# Fitting a helical minibinder to a bacterial PIN domain

The site on this bacterial PIN domain-containing protein posed a mixed chemical problem. Leucines and phenylalanines on its helices offered a greasy surface, but lysines, asparagines and acidic residues lay among them. A binder had to cover the hydrocarbon without stranding those polar groups away from water.

Target sequence: MKIFVDTNIFLDLILKREKFHDALLIFNAIEKKLFEGIILDITILNIDYIAKKQVKNIKDFIKLINSSFSIVGISNEMISKALEIENNDFEDTLQYLSAKSADCEYVITNDKSFYKADIKTISSSEFIEKYL

Starting binder, 86 residues: LGEDANEERPLTYKDQSAILDLVFAALPEDVDKSAPLEVFMTALRIFRRIDEEKLEVRPSDVLELALREGREIVERYEAEKAAAAQ

Structure prediction before any mutation:
Amino acid sequence: MKIFVDTNIFLDLILKREKFHDALLIFNAIEKKLFEGIILDITILNIDYIAKKQVKNIKDFIKLINSSFSIVGISNEMISKALEIENNDFEDTLQYLSAKSADCEYVITNDKSFYKADIKTISSSEFIEKYL
Amino acid sequence: LGEDANEERPLTYKDQSAILDLVFAALPEDVDKSAPLEVFMTALRIFRRIDEEKLEVRPSDVLELALREGREIVERYEAEKAAAAQ
Repeated sequence: MKIFVDTNIFLDLILKREKFHDALLIFNAIEKKLFEGIILDITILNIDYIAKKQVKNIKDFIKLINSSFSIVGISNEMISKALEIENNDFEDTLQYLSAKSADCEYVITNDKSFYKADIKTISSSEFIEKYL
Repeated sequence: LGEDANEERPLTYKDQSAILDLVFAALPEDVDKSAPLEVFMTALRIFRRIDEEKLEVRPSDVLELALREGREIVERYEAEKAAAAQ
């Protein structure tokens, strides 16, 4: 089963936010290859930019992500589609389109405003309860 | 960990989840955020090695190793913090 992981799930883990424990379990499940984890290529950039001010070892974590996840690249066609979508969060729009292009079963996100359209979203705690 | 944590066997995802829970419960609350991240990555490297080598292990031994590594990591970051404050 392919699952797309929202950038904010990684930040929960890196910055030890409220849903840190959920993020640990999901990341470990993908590392153990229980599921195929999919992310957008700009997720790496956003993680580095946001986290490097707060943690010293973000590059080591990026190496682990790169070895554990499949990364989808942004294309001109994807940008064109994203610009036609009425949504305030352009990154979430691109994540949605990436998850669709990879045929993901779910987007794992705790953001209730994530653009859902015709793809299923699931919270980190609901995913753990149902599948882990 | 279950009652069979002292028997050598394959390390399951449930074992790994329980080990992570216990390791992170043992961490100080006010440590530099780099330390929890490094503790997590260290635990995953231990799990990956066991899986790749197809080792049968006592889950309790894996927990003890991960706890020891976690303490050493925290001590290193706390020493660095103390040195930077001088």

All structures and outcomes here were computed, not measured, so the predicted effects on binding may be mistaken. Each mutant was built from the running best and compared with it.

## The polar edge and the middle of the site

The first substitution was D21T, in binder helix 1, where Asp21 had rested against target His21 and hydrogen-bonded to it. Predicted binding was essentially unchanged, and the starting design stayed the running best. Threonine kept the hydrogen bond, suggesting that the negative charge was dispensable.

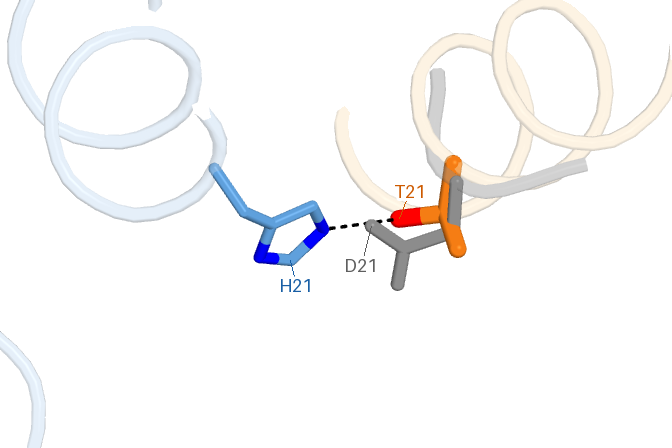
D21T beside target His21, with the old side chain gray, the new one orange and target residues blue, as in the other close-ups. These views use one predicted model apiece and draw its polar contacts as dashes; some don't hold up in repeat predictions, and the text doesn't count them.

Next came D21Q, E38N and L44K together. Besides the Asp21 contact, these involved helix 2, where Glu38 had grazed target Asn57 and Leu44 had lain against target Phe27 and Asn28. The modelled interface deteriorated sharply. Gln21 moved to target Leu25, Asn38 had no lasting partner, and binder Ser34 lost its hydrogen bonds. Lys44 bonded to target Asn28 and Glu31 but left Phe27. Trading hydrophobic cover for a salt bridge may have been costly, though no substitution was isolated.

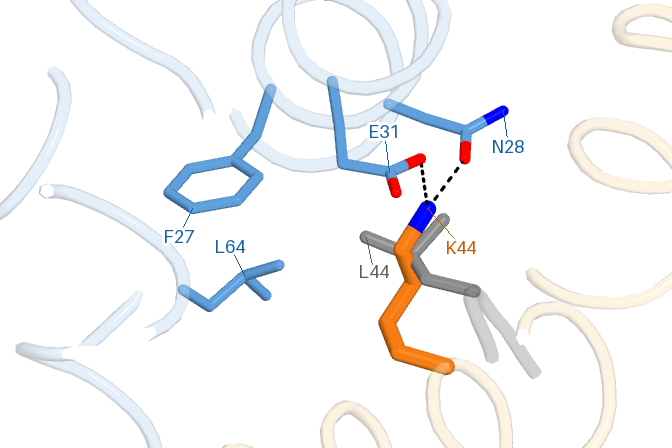
L44K with target Phe27, Asn28, Glu31 and Leu64.

## The approach to helix 2

D32Q changed a binder loop residue, Asp32, that had only brushed target Gln54 and Lys56. This mutant was predicted to bind far more weakly. It could not be placed reliably on the target, and such faint original contacts did not explain why.

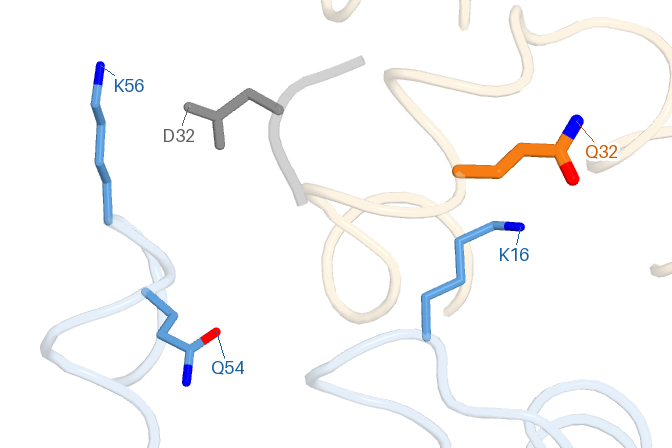
D32Q laid onto the earlier design's pose, near target Lys16, Gln54 and Lys56.

D32G removed the same lightly touching side chain altogether. Again, the modelled interface deteriorated greatly. Gly32 made no persistent contact, and the hydrogen bond from binder Ser34 to the target Lys56 backbone disappeared. Aspartate often caps the start of a helix, so both results could reflect a role in positioning helix 2.

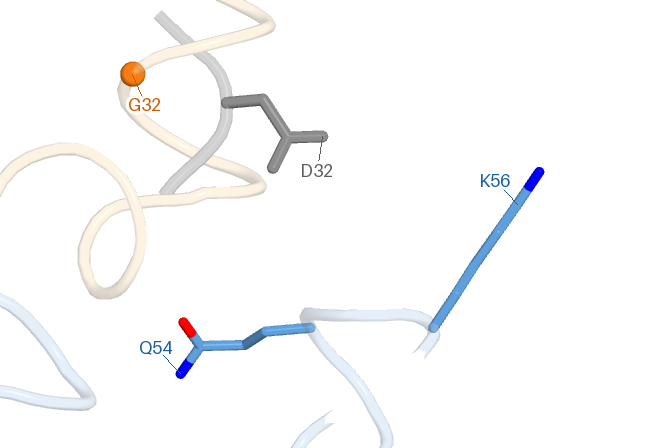
D32G near target Gln54 and Lys56.

Within that helix, L37W replaced a leucine nestled against target Ile14 and Phe61. Much weaker binding was predicted. Tryptophan retained Phe61 but lost Ile14, while binder Ser34 lost its bond to target Asn57. The rigid indole was probably too bulky to seat where leucine had.

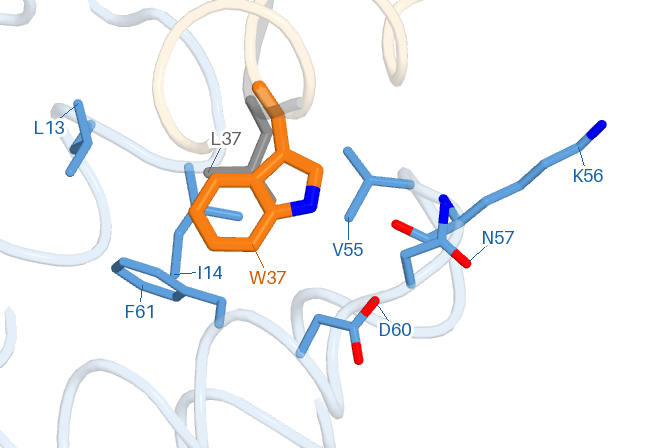
L37W among target Leu13, Ile14, Val55, Lys56, Asn57, Asp60 and Phe61.

## Helix 1 and the surface around target Asn28

Q16N shortened binder Gln16, which had hydrogen-bonded to target Asn28 and leaned on Lys32. The modelled interface deteriorated severely. No dependable binding arrangement emerged. Since asparagine offers the same amide, the likely problem was reach, although its poorer fit in helices could also have contributed.

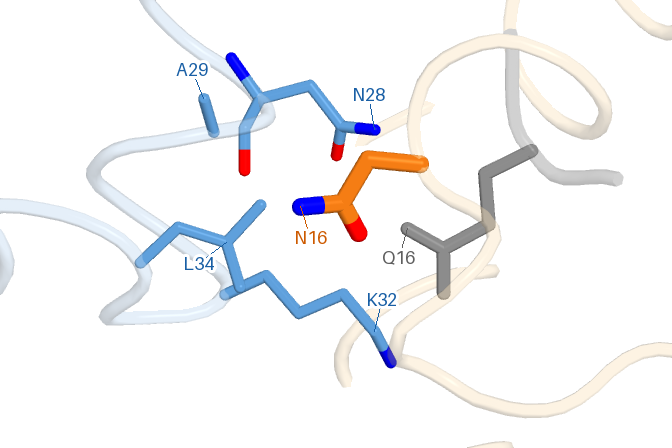
Q16N laid onto the earlier design's pose, with target Asn28, Ala29, Lys32 and Leu34.

Another mutant combined K14E, L20F and D51K. Binder Lys14 had no regular partner, Leu20 touched target Asn28, and Asp51, on helix 2, formed a salt bridge with target Lys32. The combination was predicted to bind more weakly. Glu14 remained unengaged and Phe20 added target Leu24, but Lys51 only skimmed Lys32. Replacing an ion pair with like charges was a plausible cause, though it was not tested alone.

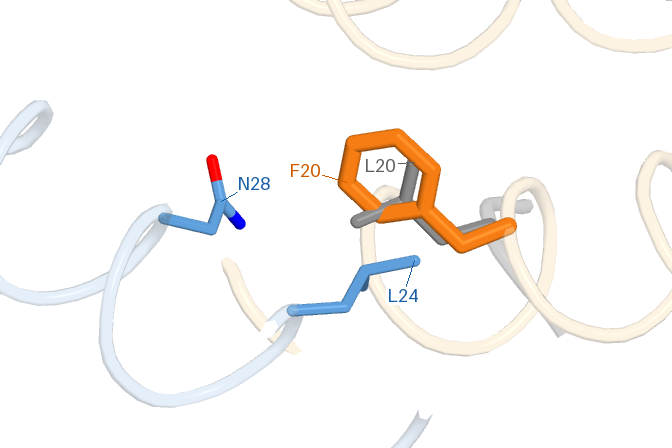
L20F with target Leu24 and Asn28.

Y13Q removed a well-connected ring: binder Tyr13 had hydrogen-bonded to the target Leu25 backbone and contacted Asn28, Ala29, Lys32, Leu34 and Leu132. The modelled interface deteriorated. Glutamine kept only Leu34, apparently unable to match tyrosine's broad face and well-placed hydroxyl.

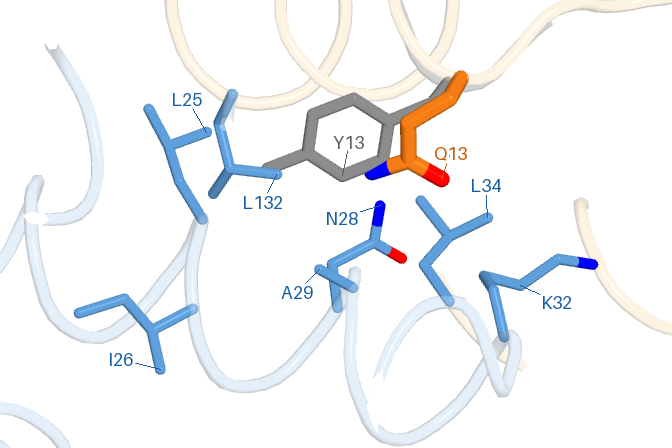
Y13Q with target Leu25, Ile26, Asn28, Ala29, Lys32, Leu34 and Leu132.

## The periphery

On binder helix 3, Y77H replaced a tyrosine in glancing contact with target Lys56 and Asn57. The prediction hardly moved, and the mutant was not kept. Histidine still brushed Lys56, consistent with a position that contributed little.

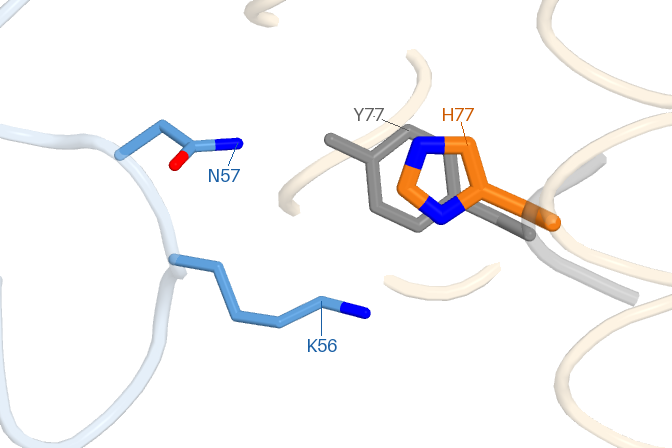
Y77H near target Lys56 and Asn57.

E8P altered the loop before helix 1, where binder Glu8 had no sustained contact with the target. The modelled interface improved, and this mutant became the running best. Pro8 did not engage the target either, although binder Leu37 gained contact with target Asn57. Proline may have stiffened the loop, but the contacts offered no clear explanation.

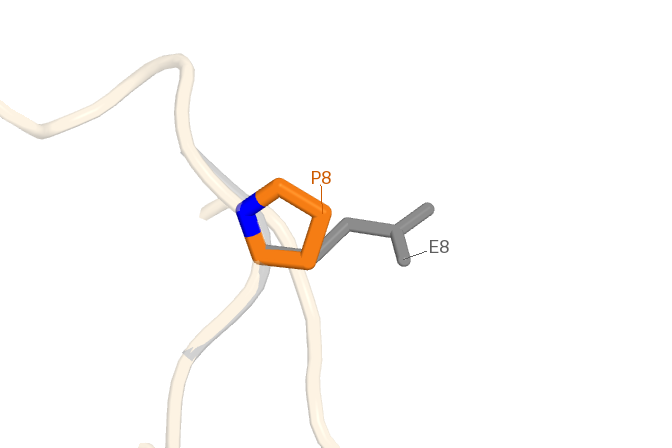
E8P, with no target residue close enough to be drawn.

S17N, F47Y and Y77N then changed a marginal residue on each binder helix. Ser17 had grazed target Leu25, Phe47 had grazed Asn28, and Tyr77 had skirted Lys56 and Asn57. Predicted binding weakened. Asn17 met Leu25 and hydrogen-bonded to Asn28, Asn77 bonded to Lys56, and Tyr47 stayed marginal. Meanwhile, binder Leu20 left Asn28, and Ser34 and Leu37 left Asn57. The new bonds may have come at the expense of the existing fit.

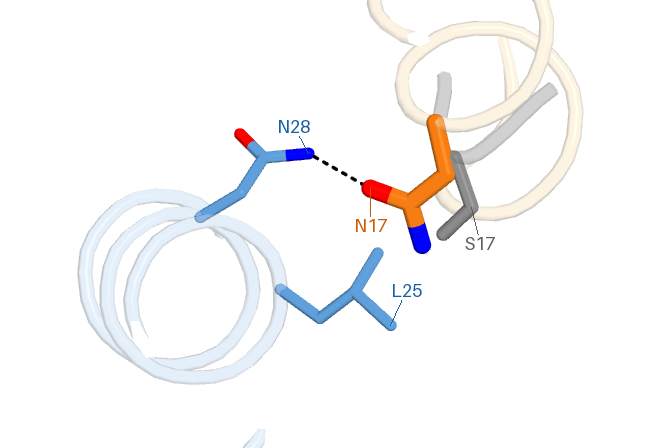
S17N with target Leu25 and Asn28.

## Across both contact helices

Y13D, K14N and S34K were introduced together. Binder Tyr13 had occupied its patch around target Leu25 and Leu34, Lys14 had brushed Leu132, and Ser34 had hydrogen-bonded to the Lys56 backbone and, through its own backbone, to Asn57. The modelled interface deteriorated drastically. The binder's placement became uncertain. A carboxylate among leucines and a lysine beside target Lys56 were both plausible liabilities.

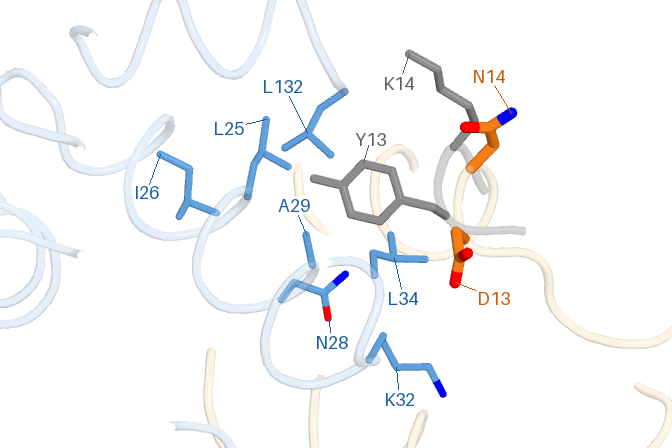
Y13D and K14N with target Leu25, Ile26, Asn28, Ala29, Lys32, Leu34 and Leu132.

Q16Y, L20K and M41R followed. Binder Gln16 and Leu20 had both engaged target Asn28, while Met41 had lain across Asn57, Asp60 and Phe61. This mutant was predicted to bind much more weakly. With no trustworthy pose, the cause remained open, but losing the amide and charging hydrophobic positions could each have hurt.

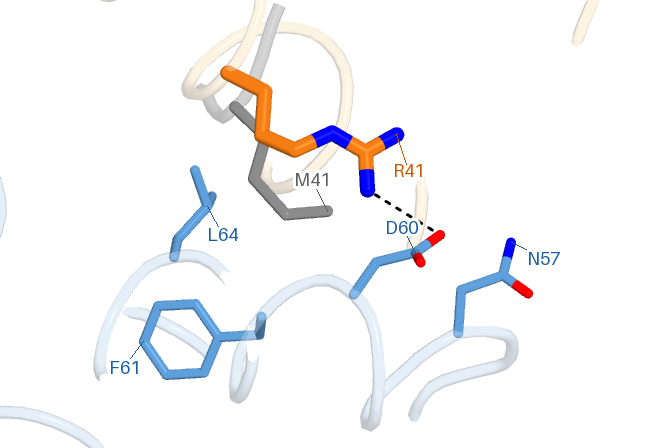
M41R with target Asn57, Asp60, Phe61 and Leu64.

## Helix 2 and the target's loops

E38F put a ring where binder Glu38 had lightly touched target Asn57. The modelled interface deteriorated. Phe38 reached target Lys56, Asn57 and Asp60, but binder Ser34, Leu37 and Met41 all lost contact with Asn57. The ring seemed to displace its neighbours while covering a polar patch with little hydrophobic reward.

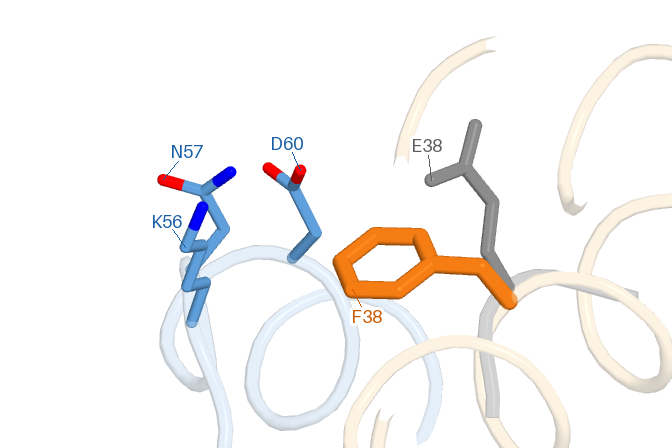
E38F with target Lys56, Asn57 and Asp60.

K33L, P36S and A43L all fell in helix 2. In the running best, Lys33 hydrogen-bonded to target Gln54, Pro36 touched Lys16, and Ala43 had no stable partner. Tighter binding was predicted, and all three substitutions were carried forward. Leu33 settled against target Leu15 and Lys16, Ser36 kept Lys16, and binder Val31 joined them there. Leu43 stayed off the interface. Better cover of Leu15 and the hydrocarbon stem of Lys16 may have helped, but the credit could not be divided.

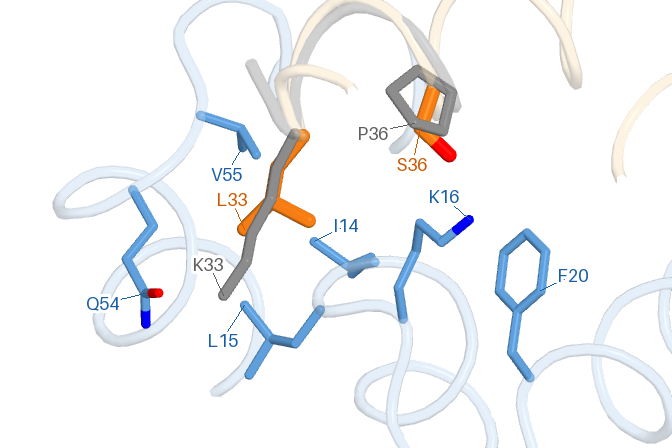
K33L and P36S with target Ile14, Leu15, Lys16, Phe20, Gln54 and Val55.

L44M came with E56R and S60L. Binder Leu44 now contacted target Phe27, Asn28 and Glu31, while Glu56 in a loop and Ser60 in helix 3 had no consistent partners. The modelled interface held about level, so the running best stood. Met44 exchanged Phe27 for target Leu64, and Arg56 and Leu60 stayed unengaged. Methionine probably supplied comparable hydrophobic cover.

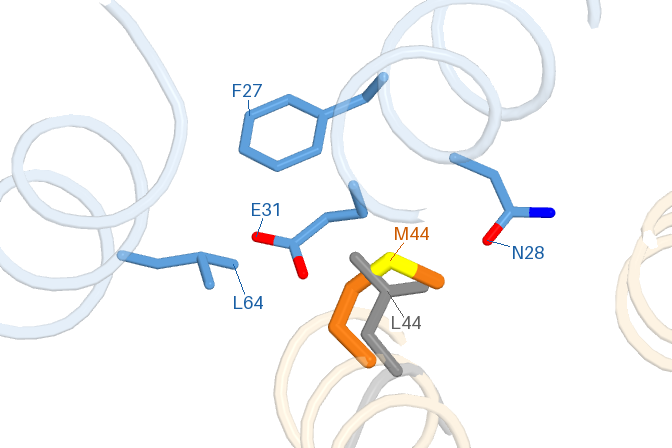
L44M with target Phe27, Asn28, Glu31 and Leu64.

## The whole interface

The best design overall carried E8P, K33L, P36S and A43L. It had a confidently modelled interface and was predicted to bind far more tightly than the starting design.

Final binder: LGEDANEPRPLTYKDQSAILDLVFAALPEDVDLSASLEVFMTLLRIFRRIDEEKLEVRPSDVLELALREGREIVERYEAEKAAAAQ

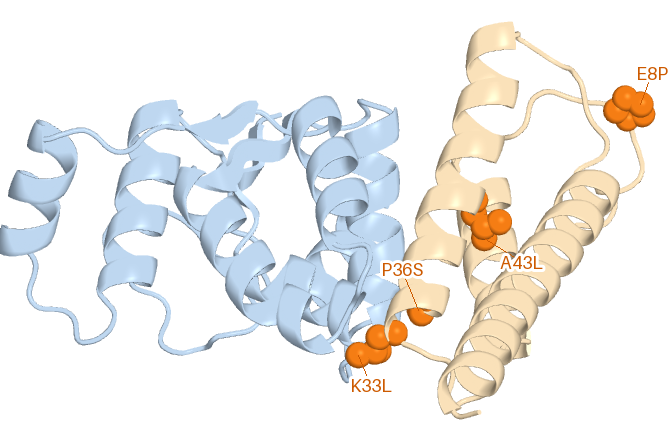
The final complex, with the target pale blue, the binder pale orange and side chains that differ from the start as orange spheres.

For this target, the predictions favored a hydrophobic centre with well-fitted side chains: binder Leu37 and Met41 against target Phe61, and leucine or perhaps methionine at binder position 44. Binder Phe24 and Phe40 covered target Leu24 and the neighbouring phenylalanines, though neither was varied. Around that centre, they favored binder Tyr13 for its ring and hydroxyl, Gln16 for an amide that reached target Asn28, and Asp32 ahead of helix 2. The best design also retained Ser34's hydrogen bonds and the salt bridges from binder Arg48 and Asp51 to target Glu31 and Lys32.

Proline at binder position 8 was favored, as was the combination of Leu33, Ser36 and Leu43. The predictions argued against large rings at binder positions 37 and 38, shortening Gln16 and, less certainly, adding charge to the hydrophobic face. They gave little reason to pursue new contacts that displaced existing ones, especially around target Lys56 and Asn57.